An antibody Fv against a hypervirulence-associated TUDOR domain protein

The starting design was an antibody Fv set against the strands and loops of the hypervirulence associated protein TUDOR domain-containing protein from Actinomycetes. All structures and binding outcomes described here came from computational prediction, not measurement. Residues are numbered sequentially along each chain.

Target sequence: MTKKDDDIAKGDEVSWRSHGQEVPGKVTKKITDRTEAAGRTVDASKDDPQYEVESDRSGRSAVHKPGALHKKGDRS

Starting design: VH: EVQLVQSGAEVKEPGSSVKVSCKASGGSISSQKISWVRQAPGQGLEWMGVIRRKFNIINYAQKFQGRVTITADESTTTVYMELSSLRSDDTALYYCARLVQADSDDPHSALYLDPWGQGTLVTVSS VL: AIRMTQSPSSLSASVGDRVTITCRASQSIGNDLNWYQQKPGKAPKVLIYGASTLQSGVPSRFSGSGSGTDFTLTISRLQPEDFATYYCQQTFRLPHSFGGGTKVEIK

Computed backbone of the complex, before any changes:
Amino acid sequence: MTKKDDDIAKGDEVSWRSHGQEVPGKVTKKITDRTEAAGRTVDASKDDPQYEVESDRSGRSAVHKPGALHKKGDRS
Amino acid sequence: EVQLVQSGAEVKEPGSSVKVSCKASGGSISSQKISWVRQAPGQGLEWMGVIRRKFNIINYAQKFQGRVTITADESTTTVYMELSSLRSDDTALYYCARLVQADSDDPHSALYLDPWGQGTLVTVSS
Amino acid sequence: AIRMTQSPSSLSASVGDRVTITCRASQSIGNDLNWYQQKPGKAPKVLIYGASTLQSGVPSRFSGSGSGTDFTLTISRLQPEDFATYYCQQTFRLPHSFGGGTKVEIK
Repeated sequence: MTKKDDDIAKGDEVSWRSHGQEVPGKVTKKITDRTEAAGRTVDASKDDPQYEVESDRSGRSAVHKPGALHKKGDRS
Repeated sequence: EVQLVQSGAEVKEPGSSVKVSCKASGGSISSQKISWVRQAPGQGLEWMGVIRRKFNIINYAQKFQGRVTITADESTTTVYMELSSLRSDDTALYYCARLVQADSDDPHSALYLDPWGQGTLVTVSS
Repeated sequence: AIRMTQSPSSLSASVGDRVTITCRASQSIGNDLNWYQQKPGKAPKVLIYGASTLQSGVPSRFSGSGSGTDFTLTISRLQPEDFATYYCQQTFRLPHSFGGGTKVEIK
């Protein structure tokens, strides 16, 4: 699986599922170590990165694994 | 711990612009979100917009779209709100406030404003 | 934008009274509702967030309830220092709109 090479990056427009709805937003940070994000401790690594996103709808932040994020079209 | 200090009061002529500063101090704030809210004399609170510093994610209330510009200077931890084409009904106290996200027991985390700056009075002569 | 309707716009009450202020959203906002207190000449301060969570340092006589569209702030035993204007705010969707406010005056 080569998804991390096709690559979610800071500033990408993405969407994800929240409470049964597809929510649009933007990637704000790639997380590759244990850190605080979106009000919680996130235990990521370089081999298992996670991404902070910010909802266009509410302005709320969340953290997701790359498989939960859908890039809007083929944004390059 | 975090404090927001705003620039001083201003008196402006109609048709001009005003730029209000909001400087953050204290605490660790690696990705702070700053909202702007105004209050005309004797009136309620009116949400204007929000910026997420560092990432420059910006949203404006439709009423102010095209007249308001919110910017940040990361070297000084200062956020600015500029309102152009001023008219007398823009006379108000202008507040900045930090938009906080906190865990909650309920389906998703809460967003709320804490702390608030002291407010900046902008008076537009009629 | 989500409209927030607050009532009453003002009220007068005696020290010790139970005071109830309501806020109605034009669509469901879950529990994404905050309450703020503003005293004359001061910036607002948060009392309650997430509909019912009391901010640290806020007296327990303040409580919030509701979900969906109908929300209530209650002051169980009004004190002289509770003279203020109270605002609700939703944060379910941008723009994060406020209610019109409720001015509480002590008799």

Heavy-chain Lys33 and Arg52 formed salt bridges with target Glu54 and hydrogen bonds with target Ser61, and heavy-chain Phe55 and Ile57 packed nearby. Target Arg60 lay against heavy-chain His108 and Leu111, paired with light-chain Asp32, and hydrogen-bonded to the backbones of heavy-chain Ser109 and light-chain Thr91. Light-chain Leu94 and His96 held the target loop at Arg57 and Ser58.

In the first variant, heavy-chain p.Ile57Arg/p.Gln101Glu/p.Ser109Trp/p.Leu111Asn sharply reduced predicted binding, and no reliable pose emerged. Ile57 had packed against target Lys26 and Glu54, Gln101 had bonded to the backbone of target Ser61, and the other two had met target Arg60. Bulky tryptophan and polar asparagine may have disturbed that arginine's surroundings.

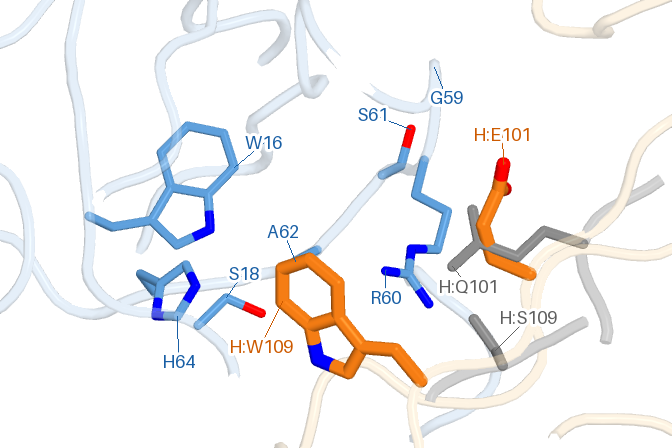
Heavy-chain p.Gln101Glu/p.Ser109Trp near target Arg60 and Ser61, with old side chains gray, new ones orange and target residues blue. The close-ups each come from a single predicted structure, whose polar contacts are dashed; the discussion ignores those that don't recur across predictions.

Next to the running best, the heavy-chain p.Lys33Arg/p.Asp105Gly/p.Pro107Gly variant was predicted to bind better, and it became the new running best. Arg33 kept lysine's bonds to target Glu54, Gly59 and Ser61. Neither glycine held the target steadily, and heavy-chain His108 lost target His19. These contacts did not explain the gain, though the glycines may have let CDR-H3 relax.

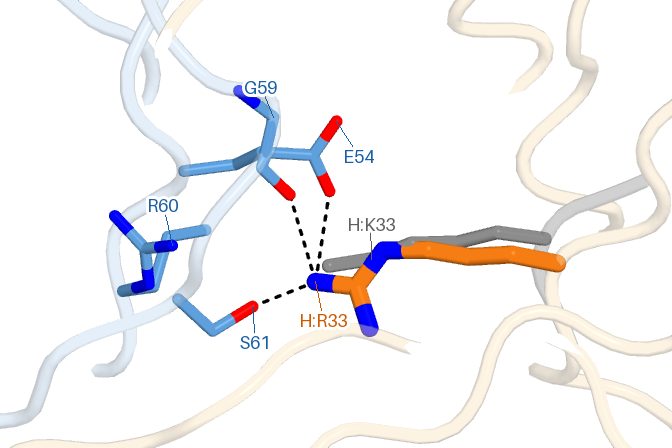
Heavy-chain p.Lys33Arg beside target Glu54, Gly59 and Ser61.

The binder was then changed by heavy-chain p.Arg52Ser/p.Lys54Gln and light-chain p.Thr91Arg. Severe impairment was predicted, with no dependable pose. Serine could not replace Arg52's salt bridges to target Glu52 and Glu54, while heavy-chain Lys54 had made no lasting contact. The new light-chain arginine might have repelled target Arg60, which Thr91's backbone had bound.

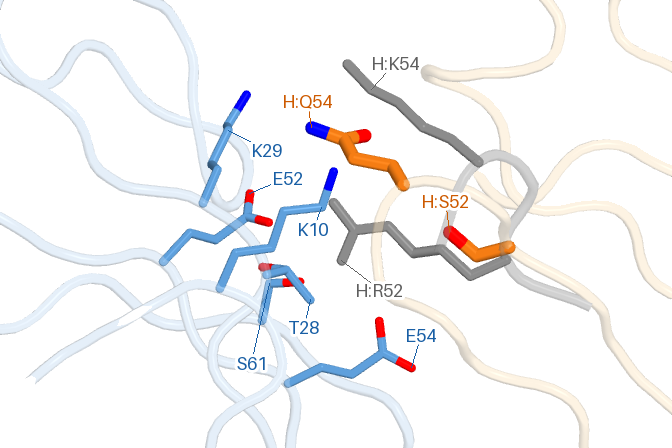
Heavy-chain p.Arg52Ser/p.Lys54Gln, overlaid on the earlier pose near target Thr28, Glu52 and Glu54.

Heavy-chain p.Arg52Leu/p.Leu111Glu with light-chain p.Phe92Leu/p.Arg93Leu came out as a probable large impairment, and the model could not place the binder with confidence. Heavy-chain Arg52's charge was removed, as was light-chain Arg93's beside target Arg57, which light-chain Phe92 had only grazed. Glutamate might seem a natural partner for target Arg60, but it replaced a leucine that packed there, and burying a charge can be costly.

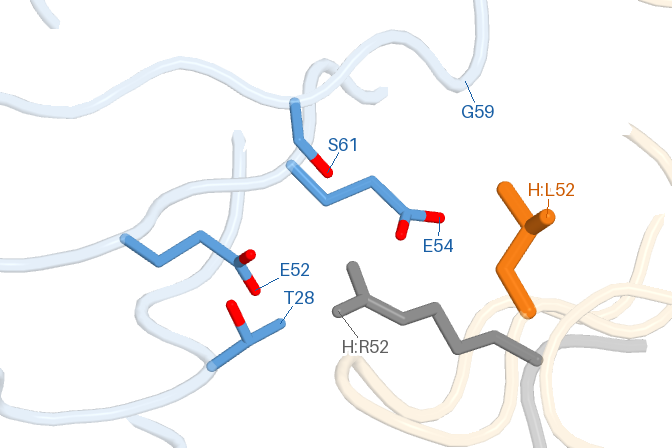
Heavy-chain p.Arg52Leu, overlaid on the earlier pose near target Glu52, Glu54 and Ser61.

In this binder, heavy-chain p.Gln101Thr/p.His108Tyr/p.Ser109Asp/p.Leu111Asn greatly reduced predicted binding and left the pose unresolved. In the running best, Gln101 reached the backbones of target Ala38 and Ser61, perhaps too far for threonine. The other three positions all bordered target Arg60, so much of its setting changed at once.

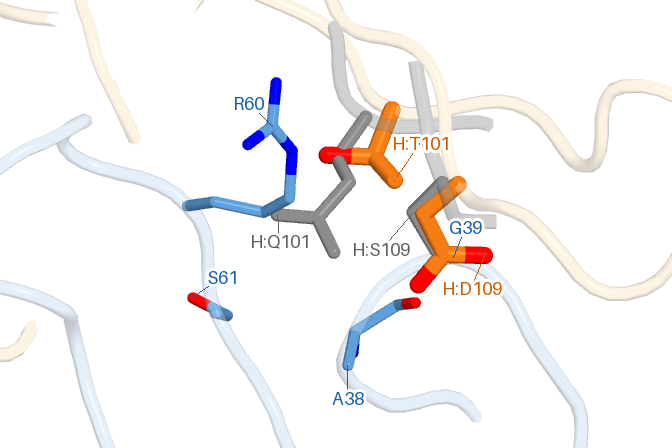
Heavy-chain p.Gln101Thr/p.Ser109Asp, overlaid on the earlier pose near target Ala38, Arg60 and Ser61.

The variant with heavy-chain p.Gln101His/p.Leu111Ser and light-chain p.Leu94Tyr was predicted to bind far worse than the running best, without a trustworthy pose. Histidine may not have reproduced glutamine's hydrogen bonds, and serine offered target Arg60 little to pack against. Light-chain Leu94 had lain on target Arg57 and Ser58, but the tyrosine's own effect could not be separated out.

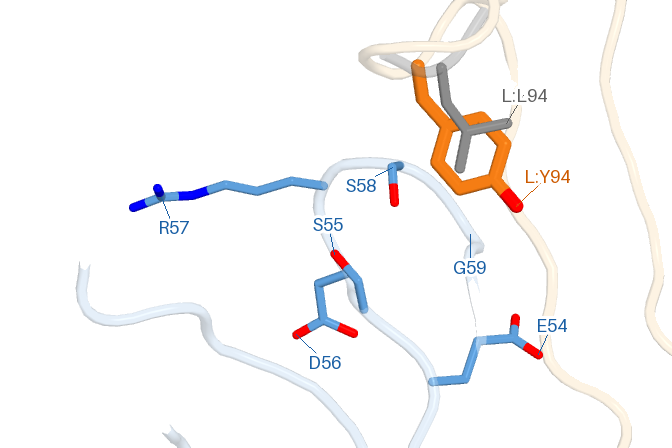
Light-chain p.Leu94Tyr beside target Asp56, Arg57 and Ser58.

Heavy-chain p.Arg33Tyr/p.Arg52Ile/p.His108Tyr and light-chain p.Phe92Leu were introduced next. A steep loss of binding was predicted, and no pose was credible. Both heavy-chain arginines that paired with target Glu54 were gone, plausibly leaving that acid uncompensated. The other substitutions altered packing on target Arg60 and a marginal contact with target Arg57 and Ser58.

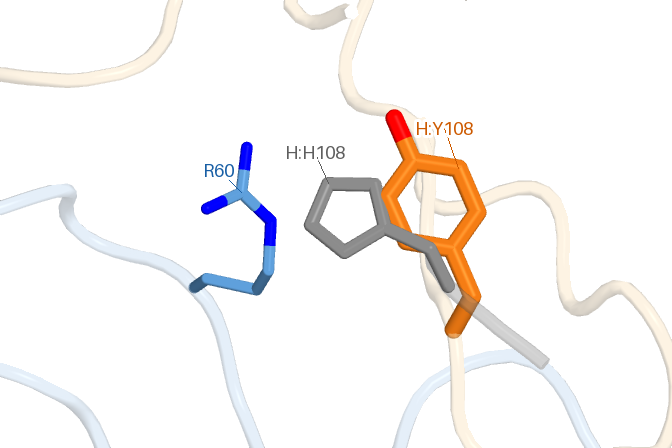
Heavy-chain p.His108Tyr, overlaid on the earlier pose beside target Arg60.

For heavy-chain p.Arg33Leu/p.Leu111Met with light-chain p.Asp32Pro, the prediction was probable impairment. Heavy-chain Met111 spread across target Ser58, Gly59 and Arg60, but heavy-chain Leu33 only brushed target Glu54, and light-chain Pro32 gave up the salt bridge to target Arg60. Heavy-chain Arg52 and Gln101 also lost target Glu52 and Ala38, respectively. Extra packing apparently did not repay the lost polar contacts.

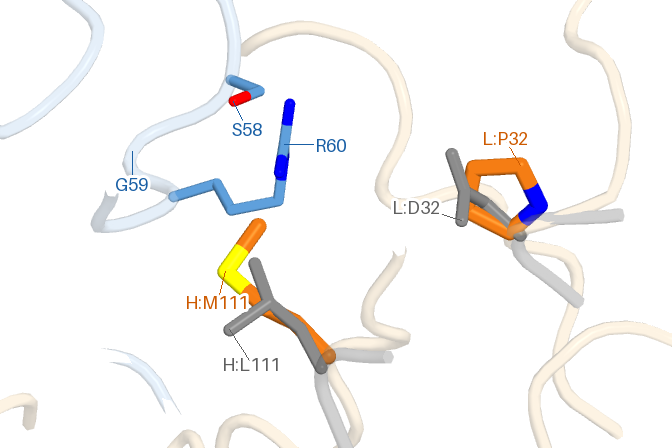
Heavy-chain p.Leu111Met and light-chain p.Asp32Pro around target Ser58, Gly59 and Arg60.

Heavy-chain p.Gln101Gly/p.Ala102Ser/p.Ser109Asp together with light-chain p.Leu33Ile cut predicted binding drastically, leaving no convincing pose. Heavy-chain Ala102 and light-chain Leu33 had not steadily touched the target, so suspicion fell on the others. Glycine removed the side chain reaching target Ala38 and Ser61, and aspartate added charge where a backbone bond to target Arg60 had sufficed.

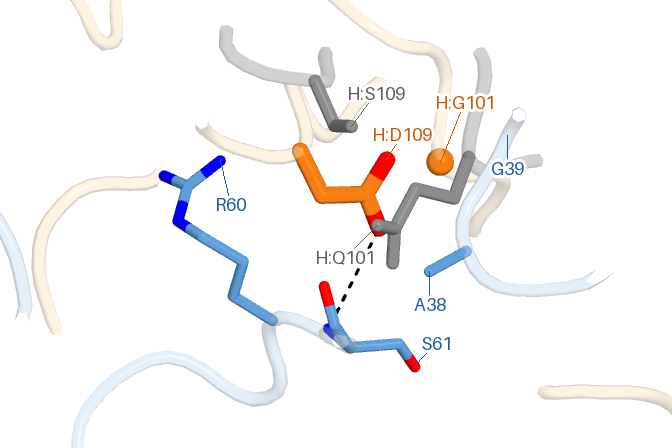
Heavy-chain p.Gln101Gly/p.Ser109Asp near target Ala38, Arg60 and Ser61.

Against the running best, the variant carrying heavy-chain p.Arg52Tyr/p.Phe55Asp/p.Gln101Ser and light-chain p.Asp32Glu was expected to bind far worse, and its placement was uncertain. It removed heavy-chain Arg52's salt bridges, took a ring off target Lys10 and Thr28, and shortened the side chain facing target Ser61. Light-chain Glu32 kept its charge, although its extra length may not have suited target Arg60.

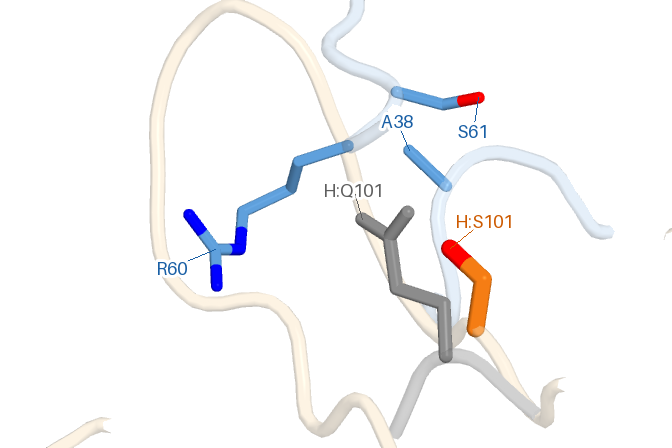
Heavy-chain p.Gln101Ser, overlaid on the earlier pose near target Ala38, Arg60 and Ser61.

The binder next received heavy-chain p.Arg52Leu/p.Phe55Met/p.His108Phe and light-chain p.Leu94Phe. Essentially no net effect was predicted, and the running best stood. The pose shifted: heavy-chain Leu52 merely packed on target Glu54, while heavy-chain Lys54 took over the salt bridge to target Glu52. Heavy-chain Met55 added target Lys26, but heavy-chain Phe108 and light-chain Thr91 let go of target Arg60. Light-chain Phe94 covered target Asp56 through Gly59. Gains seemed to offset losses, so heavy-chain Arg52 was not indispensable.

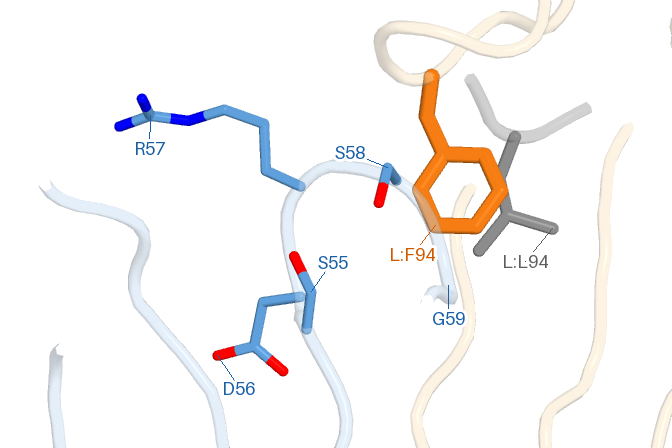
Light-chain p.Leu94Phe along target Asp56 through Gly59.

Heavy-chain p.His108Ser with light-chain p.Phe92Ser/p.His96Thr was a probable impairment in the model. Heavy-chain Ser108 no longer packed on target Arg60, and light-chain Ser92 remained marginal. Light-chain Thr96, perhaps too short, lost histidine's hydrogen bond to the backbone of target Ser58, and heavy-chain Arg33 lost its bond to target Ser61.

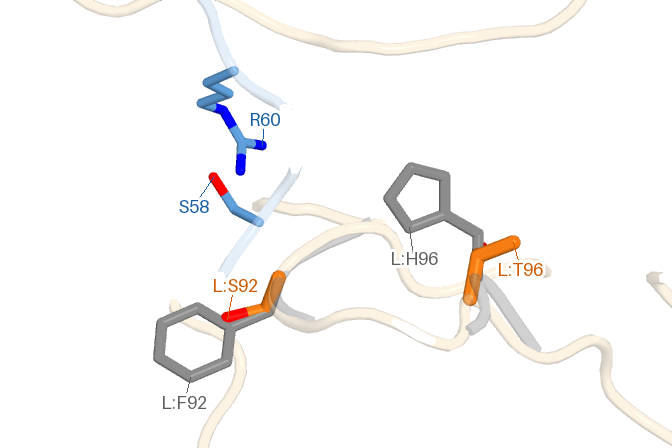
Light-chain p.Phe92Ser/p.His96Thr near target Ser58 and Arg60.

In this binder, heavy-chain p.Arg33Ser/p.Leu111Thr with light-chain p.Arg93Gln did not appreciably alter predicted binding and was not kept. Heavy-chain Ser33 made no steady contact, but heavy-chain Arg52 traded target Glu52 and Ser61 for Ser55 and Asp56. Heavy-chain Thr111 still packed on target Arg60, and light-chain Gln93 lay on target Arg57 without the like charge. That relief and the rearranged arginine may have compensated.

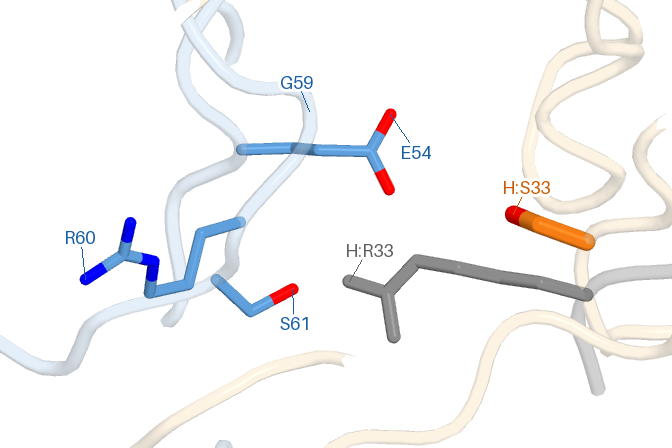
Heavy-chain p.Arg33Ser near target Glu54, Gly59 and Ser61.

Next to the running best, the variant with heavy-chain p.Arg52Ile/p.Gln101Gly and light-chain p.Arg93Thr/p.His96Gln was predicted to bind far worse, with no well-defined pose. The side chains bonding to target Glu52, Ser58 and Ser61 were replaced together, which probably outweighed any benefit from removing a positive charge near target Arg57.

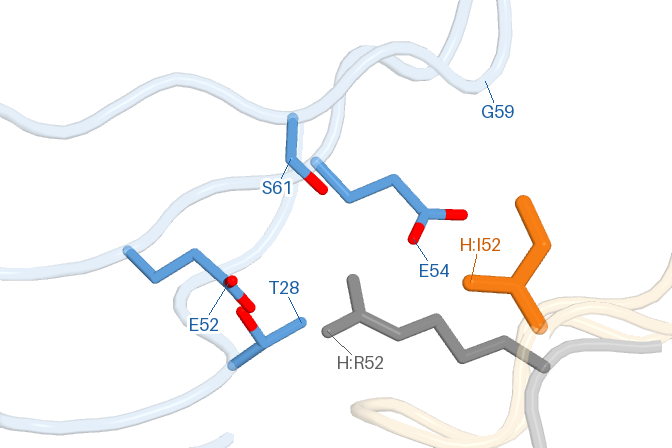
Heavy-chain p.Arg52Ile, overlaid on the earlier pose near target Glu52, Glu54 and Ser61.

The binder was changed by heavy-chain p.Gln101Glu/p.Ser104Ile/p.Ser109Thr and light-chain p.Leu94Tyr. Enhancement was predicted, and this became the running best. Heavy-chain Glu101 left target Ala38, packed on target Arg60 and bonded to both the backbone and side chain of target Ser61. Heavy-chain Thr109 kept its backbone bond and packed on target Ala38, while heavy-chain Ile104 made no steady contact. Light-chain Tyr94 covered target Asp56 through Gly59. Heavy-chain Asp103 and Gly107 picked up target Gly39, although heavy-chain Arg33 and Arg52 lost target Ser61, and Arg52 lost target Glu52. The glutamate and tyrosine had each appeared in much poorer variants, suggesting that the accompanying substitutions mattered.

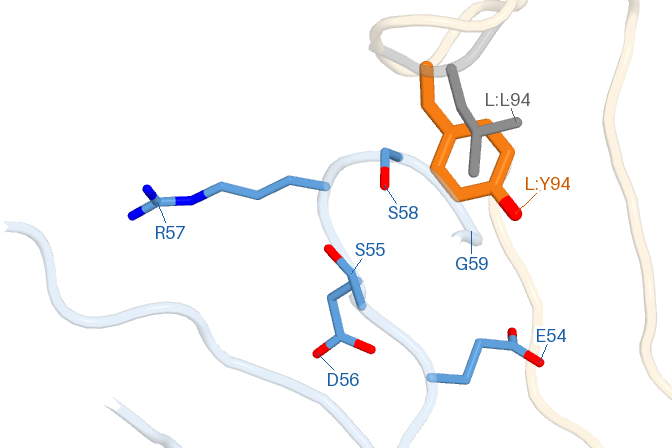
Light-chain p.Leu94Tyr along target Asp56 through Gly59.

That variant was the best overall, carrying heavy-chain p.Lys33Arg/p.Gln101Glu/p.Ser104Ile/p.Asp105Gly/p.Pro107Gly/p.Ser109Thr and light-chain p.Leu94Tyr. It was predicted to bind far better than the start, with a moderately confident interface.

Final design: VH: EVQLVQSGAEVKEPGSSVKVSCKASGGSISSQRISWVRQAPGQGLEWMGVIRRKFNIINYAQKFQGRVTITADESTTTVYMELSSLRSDDTALYYCARLVEADIGDGHTALYLDPWGQGTLVTVSS VL: AIRMTQSPSSLSASVGDRVTITCRASQSIGNDLNWYQQKPGKAPKVLIYGASTLQSGVPSRFSGSGSGTDFTLTISRLQPEDFATYYCQQTFRYPHSFGGGTKVEIK

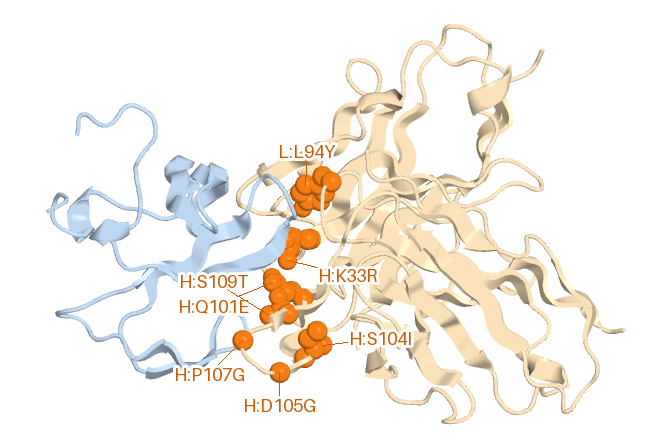
The whole final complex, with the target pale blue, the binder pale orange and side chains that differ from the start as orange spheres.

The predictions favored a binder that enclosed target Arg60, using aspartate at light-chain 32, leucine or a similar packing side chain at heavy-chain 111, and backbone bonds from light-chain 91 and a small, neutral heavy-chain 109. They favored glutamine or glutamate at heavy-chain 101 for target Ser61, and positive charge at heavy-chain 33 and 52 for target Glu54, though either arginine could be lost in the right company. Nonpolar side chains at heavy-chain 55 and 57 suited the target surface around Lys26 and Thr28. The target loop from Asp56 to Gly59 accepted an aromatic ring at light-chain 94, with light-chain His96 bonding to its backbone.

The predictions disfavored variants with short side chains at heavy-chain 101, tryptophan or aspartate at heavy-chain 109, asparagine, serine or glutamate at heavy-chain 111, or replacements for light-chain Asp32 and His96. Because substitutions always came in groups, these were patterns across variants rather than isolated effects.